User: This nanobody covers a patch of strands and adjoining loops on a fimbrial-type adhesion domain-containing protein from Pantoea coffeiphila.

Target: MDGTIKCDRNADVSLSFKGFDDGYIPVQDAKVKFKFDNGLPNYKLTVEKDIMTNFKINFEAISTGTTTGYKSASAILVMQWQ

Starting nanobody: QVQLVESGGGLVQAGGSLRLSCAASGYSLSDYRNGWYRQAPGKERELVAGIFPYDGSTYYADSVKGRFTISRDNAKNTVYLQMNSLKPEDTAVYYCAALRDGTSNRRYWGQGTQVTVSS

In silico complex, binder last:
């Protein structure tokens, strides 16, 4: 999954998913492992004023349960800037 | 460990061209976002151009778009800034910079090279 950030000023940005600091999002009896391009569940990104800056999140589905069928979950991507 | 050394600055007439070089050591250009910044006397250091490590895509400040080109040679571990159609307002100390996105928001800086554009 690719994302893009553009700011009207220089920004130092930290990206993470709220409540999922270990890099796993539960999906019923399964889970999704995620990581940014640094291999971690969090990412520091420097955004130059008015410059579109890309980031990437990699997801891997991991079945740990006994059920089949469609499964879904949602998570909140949090951006903190300073 | 990370070191950046700029060269190629000098005095040039308006409308002229210069090519700046930044010799990098202590890291691979494929791992760091590299950029050029400039600072005129009494002003804040400002972005000129940058190049992303993984896809080589480039970006420019509006004031230099179409005139300046950033490039890199990964084999020589060297970053370049080709400056064409130079204007007196381009007069500044030019700094090479390196940034490791994902890990830190800290930039590593070179010592700078003076570019002076006379009218």
């Amino acid at each position: 999954m690719d994302g893009t950030i553009k700011c009207d000023r220089n920004a130092d940005v930290s990206l993470s998913f709220k409540g999922f600091d270990d890099g796993y999002i539960p999906v019923q009896d399964a889970k999704v492992k995620f990581k940014f391009d640094n291999g971690l569940p969090n990412y520091k990104l420097t955004v130059e004023k008015d410059i579109m800056t890309n980031f990437k999140i990699n997801f891997e589905a991991i079945s740990t349960g006994t059920t089949t069928g469609y499964k879904s979950a949602s998570a909140i991507l949090v951006m903190q800037w300073q | 460990q990370v070191q950046l050394v700029e060269s190629g600055g000098g005095l040039v007439q308006a409308g002229g061209s210069l090519r700046l070089s930044c010799a990098a050591s202590g890291y691979s250009l494929s791992d760091y976002r590299n950029g050029w910044y400039r600072q005129a006397p009494g002003k804040e250091r400002e972005l000129v151009a940058g190049i992303f490590p993984y896809d080589g895509s480039t970006y420019y400040a509006d004031s230099v778009k179409g005139r300046f080109t950033i490039s890199r040679d990964n084999a020589k571990n060297t970053v370049y800034l080709q400056m064409n159609s130079l204007k007196p307002e381009d007069t500044a100390v030019y700094y090479c910079a390196a940034l490791r996105d994902g890990t830190s928001n800290r930039r590593y800086w070179g010592q700078g090279t003076q570019v002076t554009v006379s009218s």

What holds them together?

Expert: All structures and outcomes here are model-based predictions, untested by experiment. The binder's CDR3 lies along the target's Lys44, Leu45 and Thr46, also reaching Asp12 and Asn38. CDR1 meets target Thr46, CDR2 rests on target Ile51 and Thr53, and framework Tyr37 and Leu47 contact target Glu48, as does CDR3's Arg107. Numbering is sequential along each chain, not an antibody scheme.

User: Tell me whether the binder variant p.Phe52Tyr/p.Thr103Ile gains or loses affinity.

Expert: It loses predicted affinity. In CDR2, Phe52 packs against target Thr53, whereas tyrosine only grazes that area. Position 103 in CDR3 makes little contact either way, but binder Asp101 loses its hydrogen bond to the target's Thr46 backbone. Either change could be responsible.

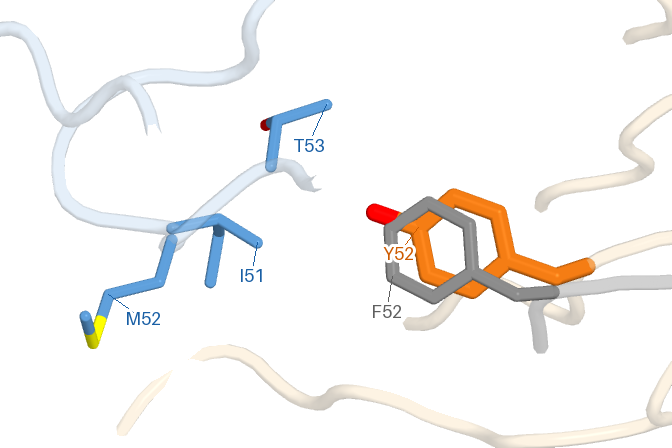
Position 52 in p.Phe52Tyr, old side chain gray and new orange, with target Ile51, Met52 and Thr53 in blue. In every panel, a dashed line is a polar contact in that particular model; the text counts only contacts that most of the models share.

User: Could you check whether p.Tyr59Ser/p.Ser104Ala gives the target a stronger partner than the best design so far?

Expert: No, a far weaker one is predicted, with no reliable bound arrangement. Serine probably cannot replace the ring of CDR2's Tyr59 against target Ile51. Ser104 only brushes target Lys44 and Thr46, though its loss may also matter.

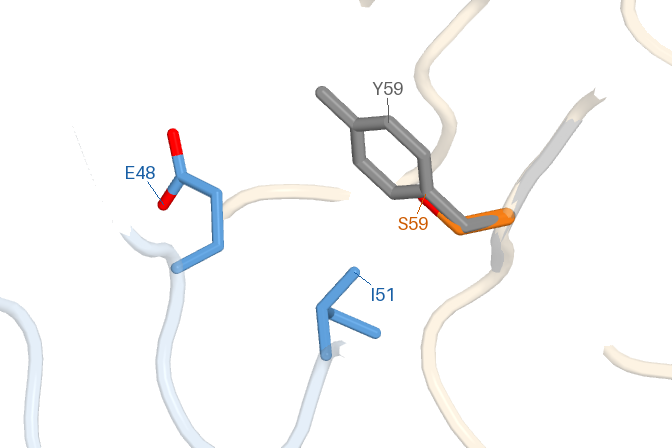
Here p.Tyr59Ser is overlaid on the earlier pose, near target Glu48 and Ile51.

User: If p.Leu99Ile/p.Asn105Val were adopted, would it be worth keeping?

Expert: Not especially; predicted binding barely changes, so the starting design stays. In CDR3, Ile99 packs on target Thr46 as leucine does. Val105 rests against target Lys44, giving up asparagine's contact with target Asp12 and hydrogen bonds to Leu45 and Thr46. Binder Arg33 and Asp101 gain contacts, while Gly102 and Arg107 lose their links to target Asn38 and Glu48, an apparently even trade.

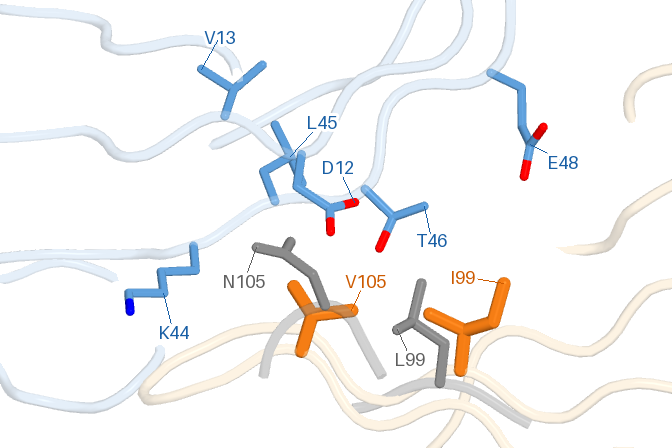
The changes p.Leu99Ile/p.Asn105Val appear with target Asp12, Lys44, Leu45 and Thr46.

User: Does p.Tyr54Leu/p.Asp101Ile bring about stronger binding than the best design so far?

Expert: No, modelled binding weakens sharply, leaving no dependable pose. Binder Asp101 packs against target Leu45 and hydrogen-bonds to the Thr46 backbone, a bond isoleucine's side chain cannot make. Tyr54 in CDR2 has no steady target contact, so its part is unclear.

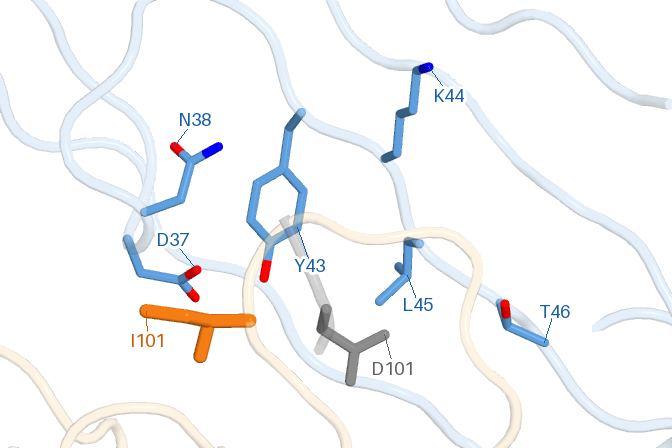
Target Lys44, Leu45 and Thr46 are drawn around p.Asp101Ile.

User: If the binder carried p.Gly102Leu/p.Ser104Asn, would its binding get stronger?

Expert: No, it is predicted to weaken greatly, without settling on the target. Binder Gly102 hydrogen-bonds through its backbone to target Asn38 and the Lys44 backbone. That close approach may leave no room for a side chain, although the neighboring Ser104 changes too.

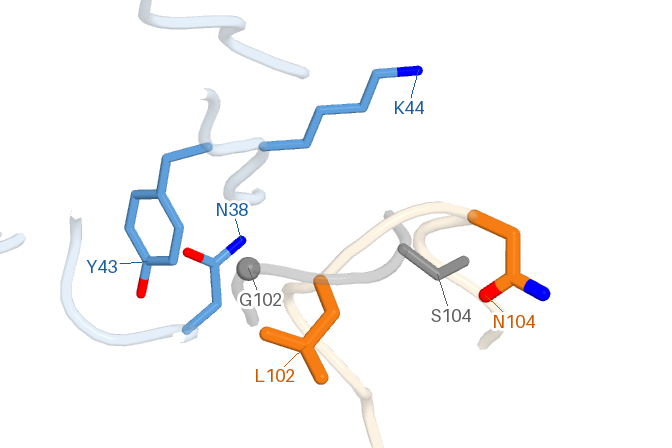
The changes p.Gly102Leu/p.Ser104Asn are shown beside target Asn38, Tyr43 and Lys44.

User: Does p.Gly102Trp/p.Arg107Asp gain or lose affinity?

Expert: It loses a great deal of predicted affinity, and its placement becomes uncertain. Tryptophan could crowd the glycine's backbone pairing, while aspartate replaces Arg107's salt bridge to target Glu48 with a potentially repulsive charge.

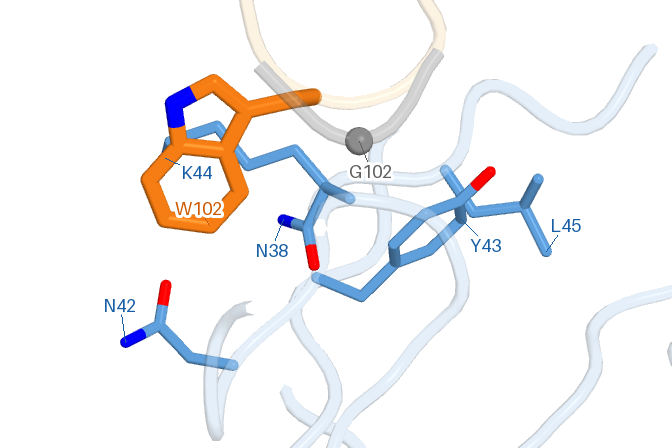
An overlay on the earlier pose shows p.Gly102Trp near target Asn38 and Lys44.

User: Would p.Phe52Gln/p.Leu99Asn give the target a stronger partner?

Expert: No, a much weaker one in the prediction, with no convincing complex. Binder Phe52 and Leu99 pack against target Thr53 and Thr46, respectively. Polar amides probably suit the methyl groups of those threonines less well.

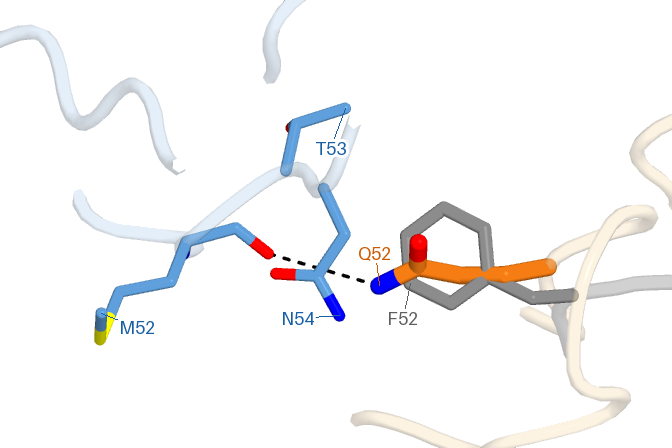
Target Met52, Thr53 and Asn54 accompany p.Phe52Gln.

User: Would p.Tyr54Leu/p.Leu99Gly be worth keeping?

Expert: No, predicted binding declines steeply, and no clear pose emerges. Glycine removes the side chain resting on target Thr46 and may loosen CDR3. Binder Tyr54 has no stable contact to lose, but could help shape CDR2.

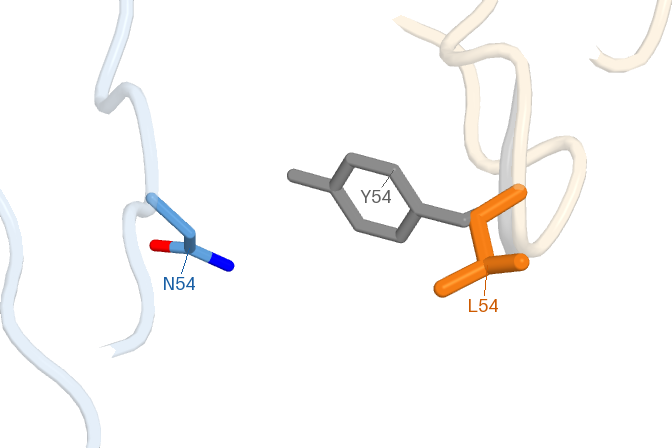
Here p.Tyr54Leu is laid onto the earlier pose beside target Asn54.

User: Does p.Asp101Gly/p.Asn105Lys bring about stronger binding?

Expert: No, computed binding is far weaker, with no trustworthy arrangement. Both original side chains hydrogen-bond to the target's Leu45–Thr46 stretch. Glycine removes one, and the other becomes a lysine that may sit poorly near target Lys44.

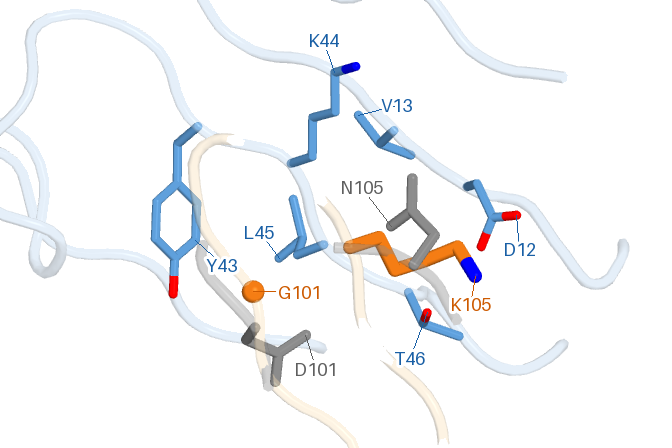
The changes p.Asp101Gly/p.Asn105Lys are drawn with target Asp12, Lys44, Leu45 and Thr46.

User: With p.Tyr54Leu/p.Leu99Asn, would binding get stronger?

Expert: No, it is expected to weaken drastically, with the binder's position unresolved. Asparagine again replaces hydrophobic packing on target Thr46. Both changes also occur in other poorly scoring pairs, so their effects cannot be separated.

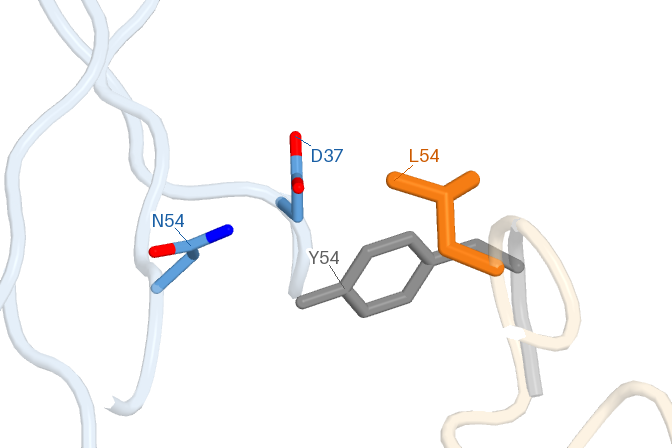
Target Asp37 and Asn54 are shown with p.Tyr54Leu, overlaid on the earlier pose.

User: Tell me whether p.Asp101Trp/p.Gly102Tyr gains or loses affinity.

Expert: It loses predicted affinity heavily and has no credible pose. Adjacent large rings replace the small residues that hydrogen-bond to the target's Lys44 and Thr46 backbone, plausibly pushing CDR3 off the strand.

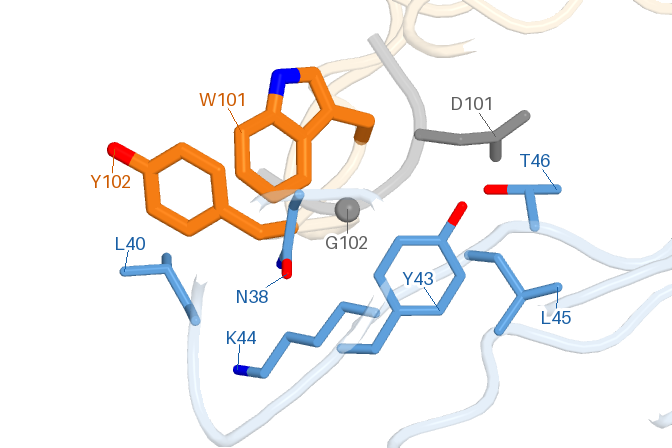
The changes p.Asp101Trp/p.Gly102Tyr appear with target Asn38, Lys44, Leu45 and Thr46.

User: Could you check whether p.Asp101Tyr/p.Thr103Ser makes a stronger partner?

Expert: No, a far weaker one is predicted, again without a settled complex. Binder Thr103 only skims target Lys44 and serine is a modest change, so losing the carboxylate at target Thr46 seems the likelier cause.

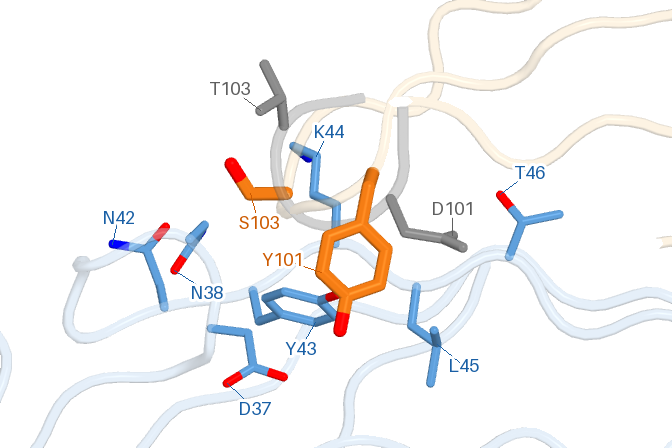
Overlaid on the earlier pose, p.Asp101Tyr/p.Thr103Ser is shown with target Asn38, Lys44 and Thr46.

User: If p.Gly102Asp/p.Asn105Asp were adopted, would it be worth keeping?

Expert: No, modelled binding declines severely, and the pose is unreliable. A side chain at 102 may obstruct the backbone pairing with target Lys44. Aspartate at 105 loses the amide's hydrogen-bond donor and could repel target Asp12.

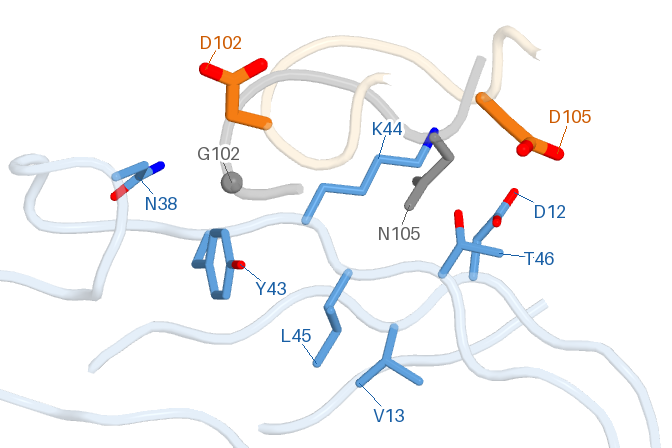
Target Asp12, Asn38, Lys44 and Thr46 are drawn with p.Gly102Asp/p.Asn105Asp.

User: Does p.Phe52Val/p.Thr103Leu bring about stronger binding?

Expert: No, predicted binding falls a long way, with no well-defined placement. Valine is hydrophobic but may be too short to reach target Thr53 as phenylalanine does. Threonine's slight contact with target Lys44 says little about leucine's role.

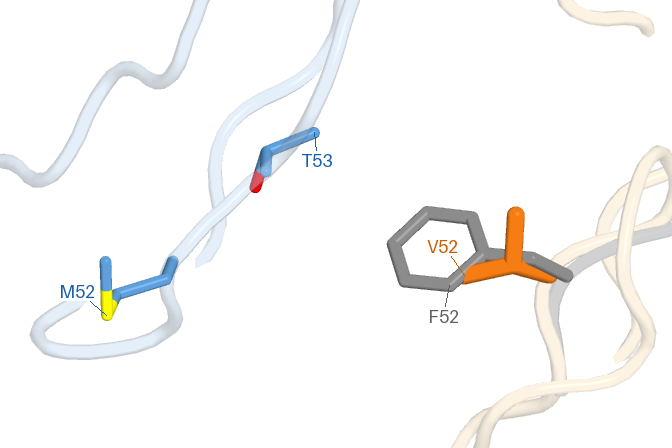
An overlay on the earlier pose places p.Phe52Val by target Met52 and Thr53.

User: If the binder carried p.Asp101Glu/p.Asn105Ile, would its binding get stronger?

Expert: Yes, it is predicted to get stronger, making this the best design so far. Glu101 keeps the packing on target Leu45 and the bond to the Thr46 backbone. Ile105 trades asparagine's hydrogen bonds for packing across target Asp12, Lys44 and Leu45, whose carbon portions may suit it. Binder Thr103 takes over from Gly102 in bonding to target Asn38. Binder Arg107 switches its salt bridge from target Glu48 to Asp12 and also bonds to Thr46. The gain belongs to the pair.

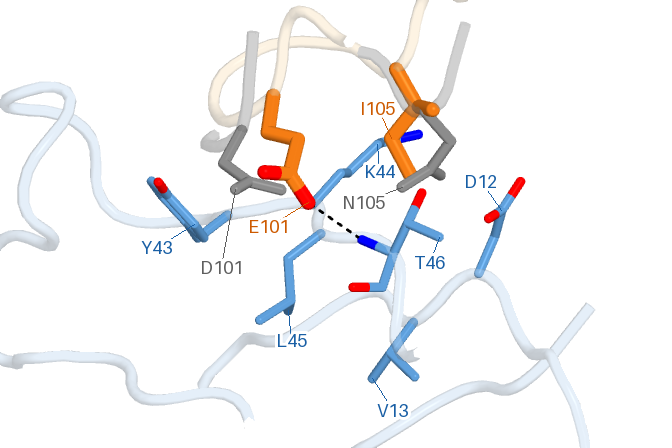
The changes p.Asp101Glu/p.Asn105Ile are shown with target Asp12, Lys44, Leu45 and Thr46.

User: Added to that design, does p.Arg33Lys/p.Leu99Ile gain or lose affinity?

Expert: It gains predicted affinity, and both changes carry forward. In CDR1, Lys33 keeps arginine's hydrogen bond to the target's Thr46 backbone and adds one to its side chain. Ile99 touches that threonine only lightly and binder Arg107 stops bonding to it, but Glu101 now bonds to its side chain and Ile105 packs against it. A better collective fit around target Thr46 may explain the gain.

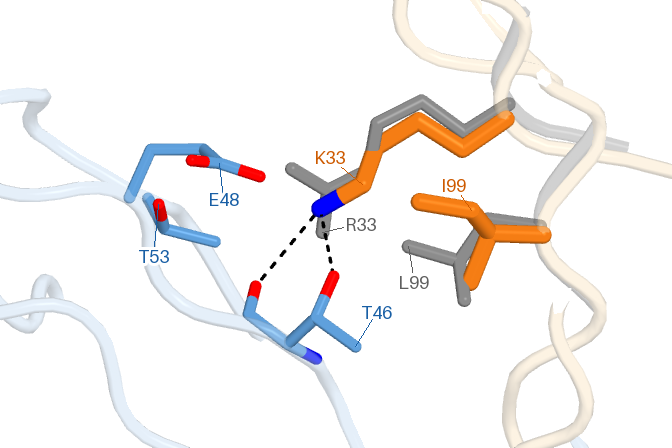
Target Thr46, Glu48 and Thr53 are drawn with p.Arg33Lys/p.Leu99Ile.

User: Would p.Lys33Leu/p.Tyr59Arg give the target a stronger partner than the best design so far?

Expert: No, a much weaker one is predicted, with no dependable pose. Leucine cannot make lysine's hydrogen bonds to target Thr46, and arginine puts a flexible, charged chain where a ring packs on target Ile51.

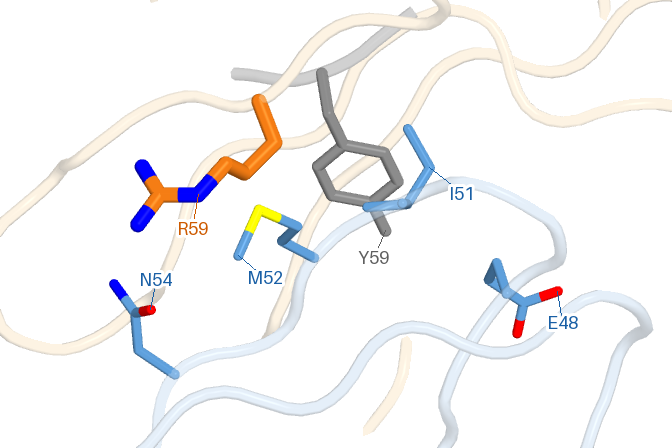
Here p.Tyr59Arg appears with target Glu48, Ile51 and Met52.

User: Which design is best overall, and what does this target want?

Expert: The best carries p.Arg33Lys/p.Leu99Ile/p.Asp101Glu/p.Asn105Ile, with a confidently modelled interface and far stronger predicted binding than the start.

Final nanobody: QVQLVESGGGLVQAGGSLRLSCAASGYSLSDYKNGWYRQAPGKERELVAGIFPYDGSTYYADSVKGRFTISRDNAKNTVYLQMNSLKPEDTAVYYCAAIREGTSIRRYWGQGTQVTVSS

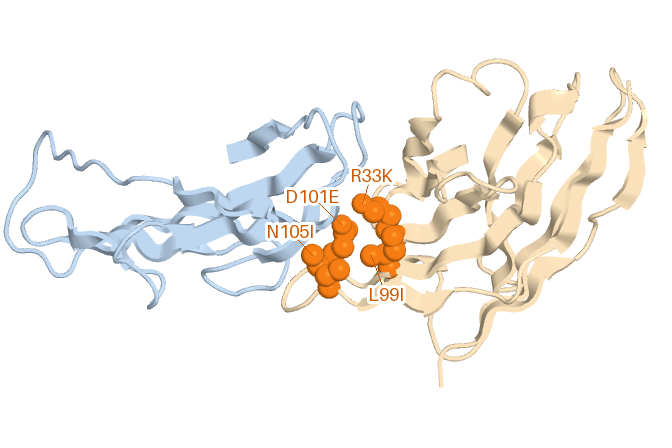
The whole final complex has the target pale blue, the binder pale orange and the changed side chains as orange spheres.

The predictions favor a binder built around the target's Lys44–Thr46 strand: lysine at 33 and a carboxylate at 101 bonding to Thr46, glycine at 102 pairing with the Lys44 backbone, isoleucine at 105 lying across the strand, and leucine or isoleucine at 99. Binder Thr103 meets target Asn38 and Leu40, and Arg107 pairs with target Asp12. Alongside, binder Phe52 and Tyr59 supply rings against target Thr53 and Ile51, while framework Tyr37 and Leu47 hold target Glu48.

They disfavor side chains at 102, losing the acid at 101, charge at 105, glycine or asparagine at 99, leucine at 33, aspartate at 107, and replacing the CDR2 rings. Every variant pairs its changes, so each single-position preference remains an inference.